# Designing a minibinder against primosomal replication protein N

The binder covers a patch of strands and adjoining loops on primosomal replication protein N from a Burkholderiales bacterium. This surface mixes exposed isoleucine and leucine side chains with accessible backbone and charged residues. The binder, 81 residues long, lays its second and third helices across it.

Target sequence: MLGATGFLPADPDRGNSSRMLGNVNRVQMNATLIERTALRFTPAGIPVIEAQLQHLSDTVEAGTSRRLDFPFAVIAIGGTARQLASERLGCELALSGFLAPRSRRSTRLLVHVLEFSRVDAPAEASAIRNDEKARTE

Starting binder sequence: QEFDADEEFRRFYERHRRGFVGTEDDAEFFDGAFENMKRRFERGPAPKNEATFRRLVRRFRRILARYERVREERREREQQQ

The two are predicted to dock like this:
């Protein structure tokens, strides 16, 4: 097929750390976890979860303050799905992922979550101190 | 008179949680969202005053309203099966 010049294992594209023009599809958002499904598994045994999130923010657009307040659907697979399955409802997440249609024919977009963490998780000591003060009699 | 955030959060929680919670999922959601609101107040960059508190309560209420809508839609789907 091809291998006539396999002496040199050089990969010139491996050194290009810049994002490729026209190929970027990344989303970064903060959102509240409203609801999630139970984990399910593909025939290959890969965990999958879907969730509904809510985004609320204020931004300035053309000199005018604008409030963004909208729900959106996400899907996660593999280790991220297991991680999302264990999150507490109502928590706020910082996520990154990409957009894709729900199915080949759908006009609905879904955010595929690649990674996330808690947004407003204070330092563990701070959160613990607040809870312990509230419980003390 | 200075704003007493601890008292206002406690009063808000006591006043609003009972009427919201019917199931354990409701309780988990309310407590998670309430804790996030407190963290935003305590850890956020805004001044820790009444105006900030009221703004965060409005944000919290929008989040609760979304949860209630999703919960109602889920119940309607389950009733139709």
């Amino acid at each position: 097929m091809l291998g006539a010049t396999g002496f040199l294992p050089a990969d010139p594209d491996r050194g290009n750390s810049s994002r490729m023009l026209g190929n970027v599809n990344r989303v970064q958002m903060n959102a509240t976890l409203i609801e999630r499904t139970a984990l399910r598994f593909t025939p290959a045994g890969i965990p999958v979860i879907e969730a509904q999130l809510q985004h609320l923010s204020d931004t300035v657009e053309a000199g005018t303050s604008r409030r963004l307040d909208f729900p959106f659907a996400v899907i996660a697979i593999g280790g991220t799905a297991r991680q999302l399955a264990s999150e507490r409802l109502g928590c706020e997440l910082a996520l990154s992922g990409f957009l894709a249609p729900r199915s080949r024919r759908s006009t609905r977009l879904l955010v595929h979550v690649l990674e996330f963490s808690r947004v407003d998780a204070p330092a563990e000591a701070s959160a613990i101190r607040n809870d312990e003060k509230a419980r003390t009699e | 008179q200075e704003f007493d955030a601890d008292e206002e959060f406690r009063r808000f929680y006591e006043r609003h949680r009972r009427g919201f919670v019917g199931t354990e999922d409701d309780a988990e959601f309310f407590d998670g969202a309430f804790e996030n609101m407190k963290r935003r107040f305590e850890r956020g960059p805004a001044p820790k005053n009444e105006a900030t508190f009221r703004r965060l309560v409005r944000r919290f209420r929008r989040i609760l309203a979304r949860y209630e809508r999703v919960r109602e839609e889920r119940r309607e789907r389950e009733q139709q099966q």

All structures and binding effects here come from calculation, not experiment. Every mutation is in the binder, and each variant is made from and compared with the current lead, initially the starting design.

## Helix 2 beside target residues 88 to 92

What does E24A + G32T do to the starting design?

Prediction: The pair is predicted to improve binding greatly and becomes the current lead. Binder Gly32 only grazes the target, whereas threonine packs against target Leu89, Gly90 and Cys91. Binder Asn36 also shifts its hydrogen bond from target Glu92 to the backbone of Gly90. Position 24 has no steady contact before or after, so filling the space at 32 is the likelier explanation, though the mutations are not tested separately.

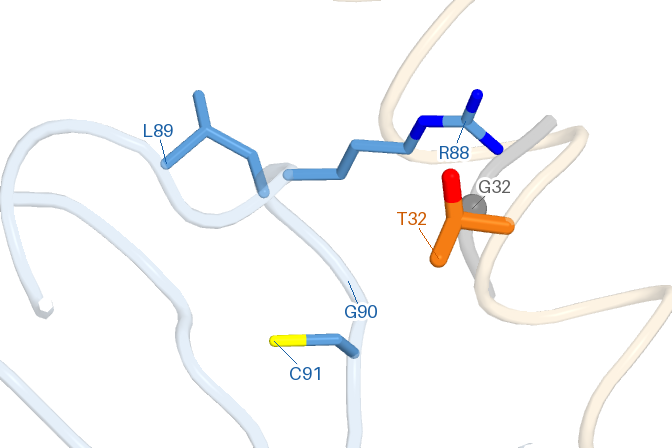
G32T beside target Arg88, Leu89, Gly90 and Cys91, with the old side chain gray, the new one orange and target residues blue. Here and below, any dashes link polar atoms that lie close in one sampled model; some don't hold up in repeat predictions, and the text doesn't count them.

How does N36S fare?

Prediction: Predicted binding is essentially unchanged, and the lead stays. The shorter serine loses asparagine's hydrogen bond to the target's Gly90 backbone and only brushes Glu92 and Asp120. Binder Glu28 meanwhile trades its hydrogen bond to the target's Leu89 backbone for a salt bridge with Arg88. These polar contacts appear exchangeable.

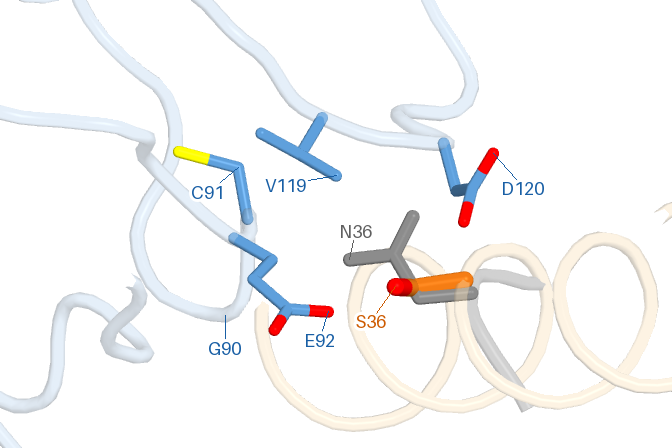
N36S with target Gly90, Cys91, Glu92 and Asp120.

What follows from T32N + Y67Q?

Prediction: Predicted affinity decreases sharply, so neither mutation is kept. In the lead, binder Thr32 sits against target residues 89 to 91, and binder Tyr67 in helix 3 lightly touches target Ile34 and Leu89. The variant cannot be placed reliably on the target, leaving its contacts unknown. Polar amides may suit these partly nonpolar surroundings poorly, but either mutation could be responsible.

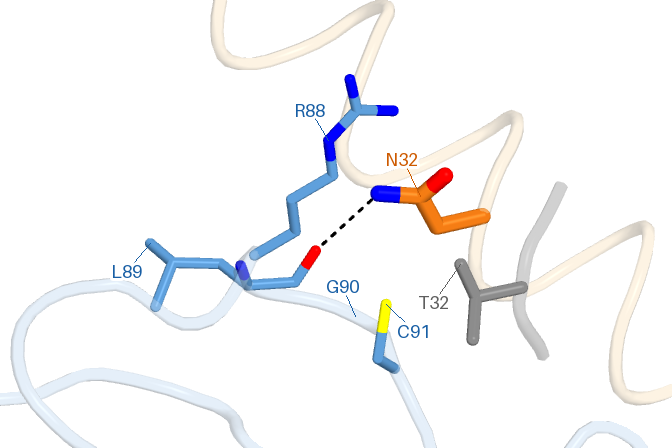
T32N with target Arg88, Leu89, Gly90 and Cys91.

## The two helices near target Glu35 and Leu89

What is the effect of V70R?

Prediction: This variant is a better predicted binder and becomes the current lead. Valine in helix 3 packs against target Ile34 and Glu35. Arginine preserves that packing, reaches target Gln52 and forms a salt bridge with Glu35. Its long aliphatic stem and polar tip plausibly suit a site where a hydrophobic residue neighbors an acid. Binder Thr32 also gains a hydrogen bond to the target's Leu89 backbone.

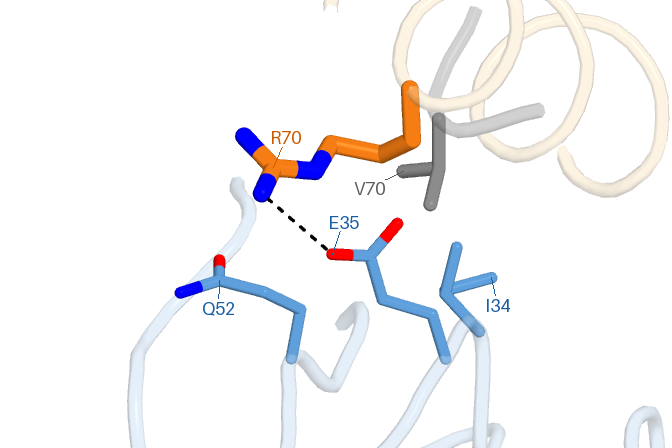
V70R with target Ile34, Glu35 and Gln52.

How does D25Y + E28V compare?

Prediction: The pair is strongly disfavored by the calculation and is dropped. Binder Asp25 rests on target Leu89, but tyrosine finds no steady contact. Valine at 28 still packs against target Arg88, yet its side chain cannot make glutamate's hydrogen bond to the Leu89 backbone. Binder Thr32 loses its bond to that backbone too. Together the mutations seem to loosen helix 2's hold around Leu89.

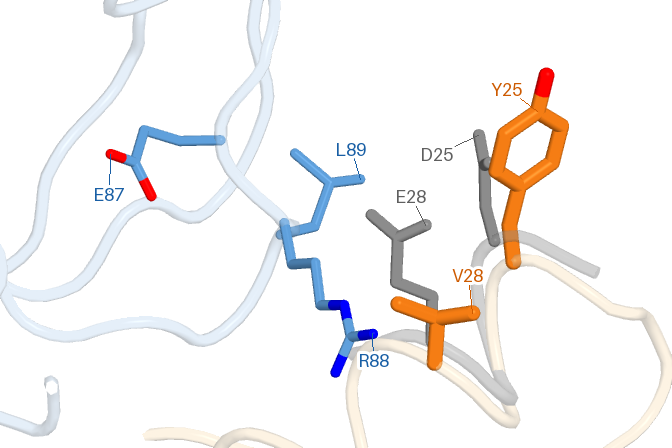
D25Y + E28V with target Glu87, Arg88 and Leu89.

What happens with T32G + R70V?

Prediction: Predicted binding is greatly reduced, and the lead keeps Thr32 and Arg70. Both positions revert to their starting residues, and the binder shifts. Glycine gives up threonine's packing and its hydrogen bond to target Leu89, while valine loses the reach to target Gln52 and the salt bridge with Glu35. The result agrees with the earlier gains without dividing the cost between the positions.

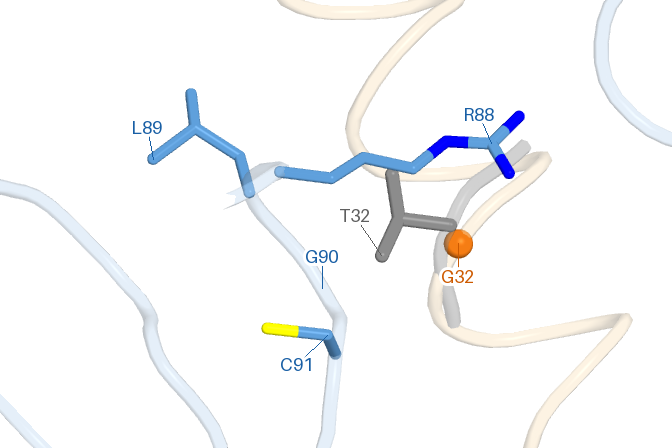
T32G with target Arg88, Leu89, Gly90 and Cys91.

## Helix 2 at the loop around target Pro122

What does R43Q do?

Prediction: Predicted affinity holds about level, and the mutation is not adopted. Binder Arg43 only skims target Ala121. Glutamine packs against Ala121, Pro122 and Glu124 and hydrogen-bonds to the Pro122 backbone. The contacts do not explain the flat result, although a peripheral loop may be too mobile to reward them.

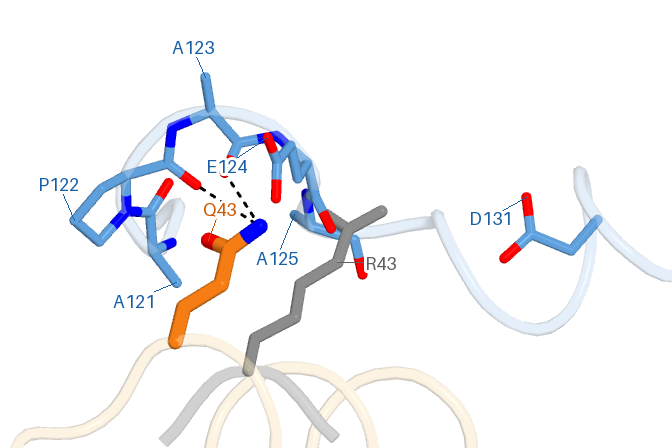
R43Q with the target loop including Ala121, Pro122 and Glu124.

## Helix 3 over target Gln54 and Leu56

What comes of I63L + R66A?

Prediction: The pair is predicted to improve binding and becomes the current lead. Binder Ile63 packs against target Leu56, while leucine, which branches farther from the backbone, also reaches target Thr32 and Gln54. Alanine at 66 retains contact with Gln54 but gives up arginine's packing on target Ile34 and Pro71 and its salt bridge with Asp69. The binder shifts, and its Glu28 regains packing on target Leu89. Removing a bulky side chain may let the helices settle better, but neither mutation can be credited alone.

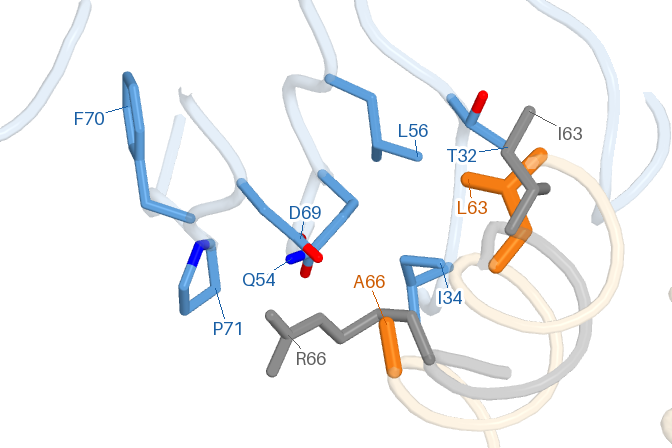
I63L + R66A with target Thr32, Ile34, Gln54, Leu56, Asp69 and Pro71.

## Polar contacts along both helices

How does T32S + R70N fare?

Prediction: Predicted binding is about the same, so the lead is retained. Serine packs less broadly than threonine but hydrogen-bonds to the backbone of target Leu89 and Cys91. Asparagine still packs on target Ile34 and Glu35, replacing arginine's salt bridge with a hydrogen bond to Glu35. In the shifted pose, binder Arg77 forms a salt bridge with that glutamate. Position 70 apparently need not be charged, at least in this combination.

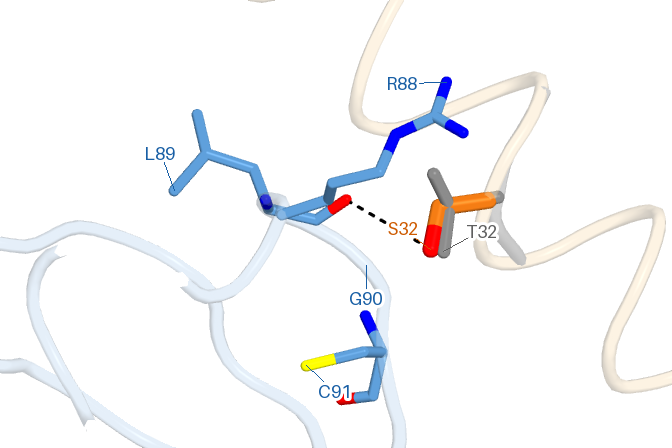
T32S with target Arg88, Leu89, Gly90 and Cys91.

What does E28V + R70G do?

Prediction: This variant is a poorer predicted binder and is set aside. Valine at 28 keeps contact with target Arg88 but loses the packing and hydrogen bond at Leu89. Glycine at 70 hardly touches target Glu35, giving up arginine's packing and salt bridge. The binder shifts, and lost contact on either helix could account for the decline.

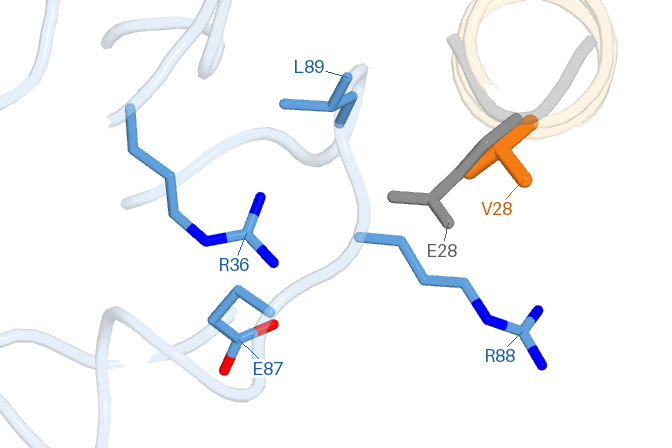
E28V with target Arg36, Glu87, Arg88 and Leu89.

## The end of helix 2 and the following loop

What is the effect of N36L + R40M?

Prediction: Predicted affinity is largely unaffected, and the lead stands. Leucine replaces asparagine's hydrogen bond to target Gly90 with packing against Glu92 and Asp120. Methionine loses arginine's salt bridge with Glu92 and only brushes target Pro122. As the pose shifts, binder Ala33 packs against target Gly90. New packing may offset the lost polar contacts, or those contacts may contribute little.

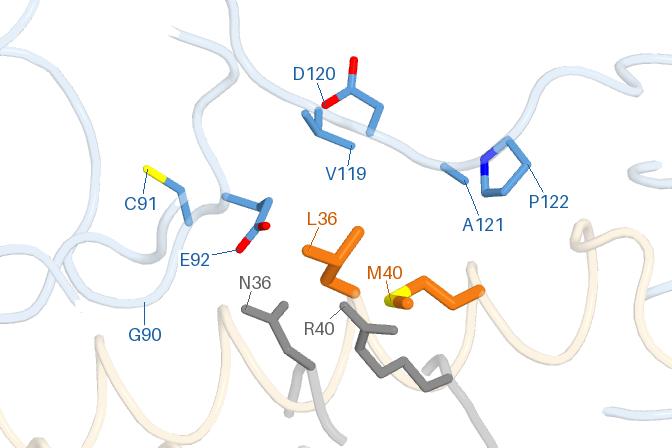
N36L + R40M with target Gly90, Glu92, Asp120 and Pro122.

How does P45V compare?

Prediction: The calculation shows no clear preference, so proline stays. Binder Pro45 lies in a loop and just grazes target Ala123 and Glu124, while valine makes no steady contact. The position probably lies too far out to matter much.

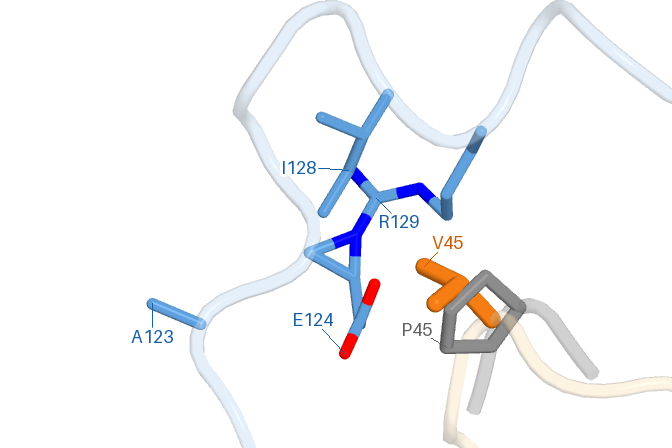
P45V with target Ala123, Glu124, Ile128 and Arg129.

## Around target Ile34, Glu35 and Leu89

What happens with Y67D + R74K?

Prediction: The pair is predicted to impair binding severely and is discarded. Binder Tyr67 packs against target Ile34, which aspartate scarcely touches. Binder Arg74 forms a salt bridge with target Glu35, whereas lysine has no steady contact despite keeping the charge. The pose shifts, and binder Arg70 leaves target Gln52. Replacing an aromatic ring with an acid beside isoleucine is plausibly costly, though the lost salt bridge may matter too.

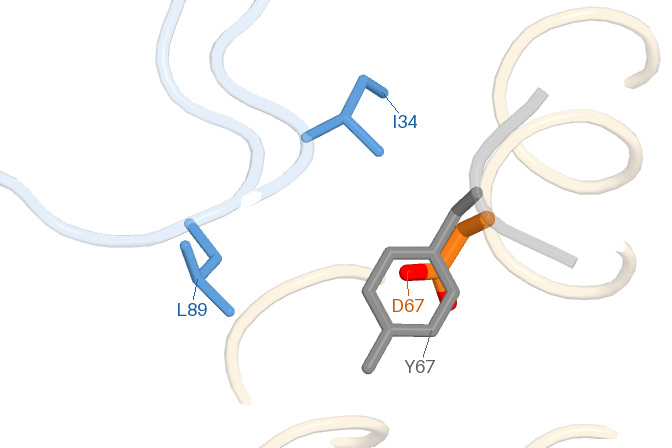
Y67D with target Ile34 and Leu89.

What follows from E28S + R70E?

Prediction: Predicted affinity decreases steeply, and the lead is kept. No trustworthy pose emerges, so any explanation is tentative. Serine may be too short to reproduce glutamate's contacts with target Arg88 and Leu89. Glutamate at 70 would put a negative charge near target Glu35, turning arginine's attraction into likely repulsion.

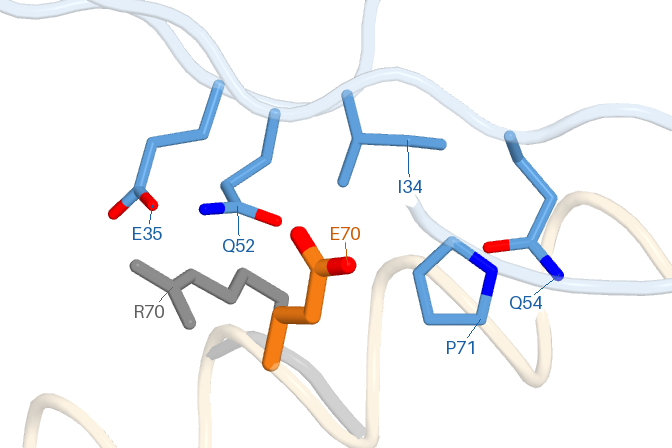
R70E, laid onto the current lead's pose, with target Ile34, Glu35 and Gln52.

What does E28Y do on its own?

Prediction: Predicted binding is reduced, so glutamate stays. Tyrosine only brushes target Leu89, losing glutamate's packing on Arg88 and Leu89 and its backbone hydrogen bond. This single mutation suggests that a flexible acid fits beside the target's arginine better than a bulky ring. The hydrogen bond alone may not be decisive, since the N36S variant loses it without a clear penalty.

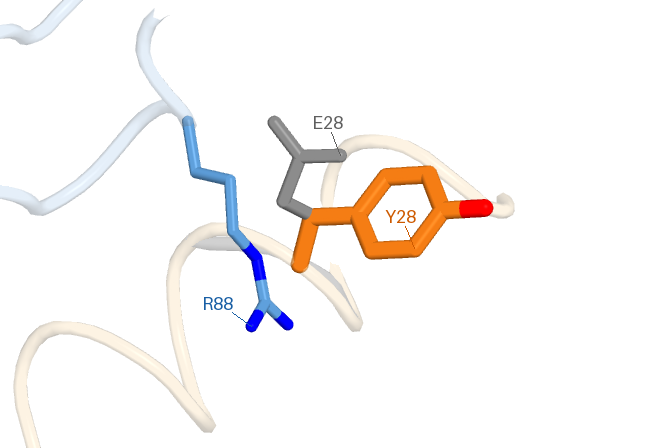
E28Y beside target Arg88, with the old binder laid onto the new pose.

How does R40S + A66V fare?

Prediction: Predicted binding changes little, and neither mutation is carried forward. Serine loses arginine's salt bridge with target Glu92 and its packing on Pro122. Valine keeps alanine's contact with target Gln54 and adds Ile34. The pose shifts, and binder Arg62 leaves the like-charged target Arg67 and pairs with Asp69. Gains and losses may cancel, but Arg40 again appears dispensable.

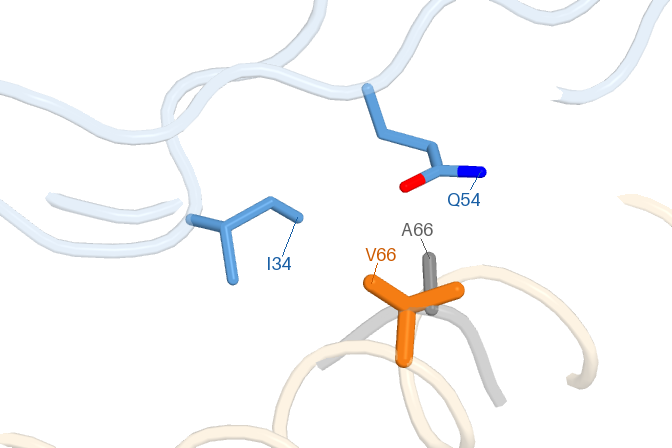
A66V with target Ile34 and Gln54.

What is the effect of R70K?

Prediction: Lysine is about as good a predicted binder as arginine, which remains in the lead. It packs against the same target Ile34, Glu35 and Gln52, but hydrogen-bonds to Gln52 instead of forming the salt bridge with Glu35. Together with the asparagine variant, this suggests that packing plus a hydrogen-bond donor matters more than one particular ion pair.

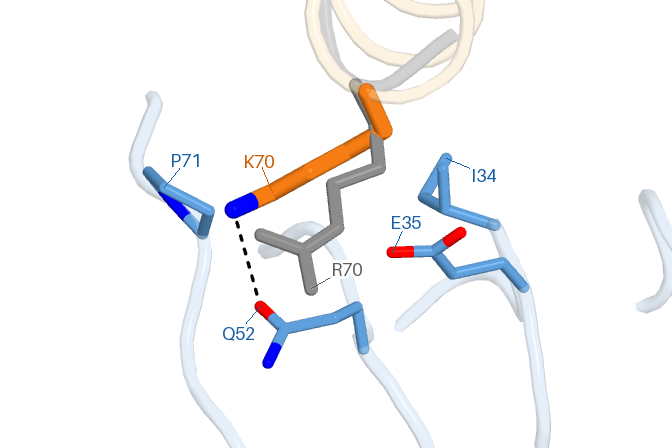
R70K with target Ile34, Glu35, Gln52 and Pro71.

## What the target wants from a binder

The best design carries E24A + G32T + I63L + R66A + V70R. It is a far better predicted binder than the starting design, and its interface is modelled with confidence.

Final binder sequence: QEFDADEEFRRFYERHRRGFVGTADDAEFFDTAFENMKRRFERGPAPKNEATFRRLVRRFRRLLAAYERRREERREREQQQ

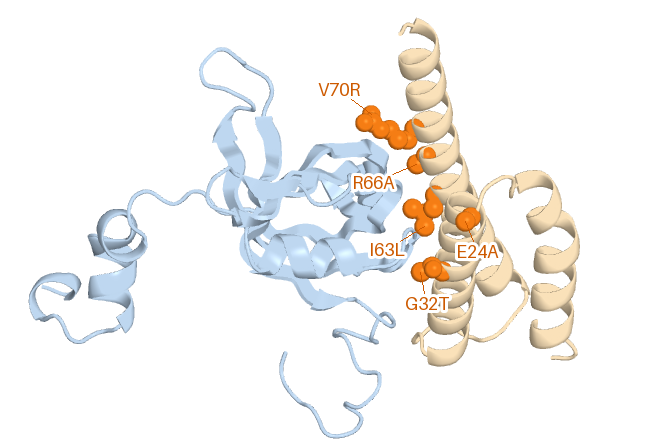
The final complex, with the target pale blue, the binder pale orange and side chains that differ from the start as orange spheres.

On helix 2, the predictions favor glutamate at 28 against target Arg88 and Leu89, and a small hydroxyl-bearing residue, threonine or possibly serine, at 32 against the backbone of target residues 89 to 91. Binder Phe29, never varied, packs on target Ile34 and Leu89.

On helix 3, they favor leucine at 63, over target Leu56, paired with a compact alanine or valine at 66. Position 70 appears to need a side chain that packs on target Ile34 and offers a hydrogen-bond donor near Glu35 or Gln52, as arginine and lysine do. Binder Tyr67 and Arg74 are best retained, although the evidence for them comes from paired mutations. Binder positions 36, 40, 43 and 45 tolerate the substitutions tried.

The predictions argue against tyrosine at 28. Less directly, because each comes with a second mutation, they also disfavor tyrosine at 25, valine or serine at 28, glycine or asparagine at 32, glutamine or aspartate at 67, and glycine or glutamate at 70.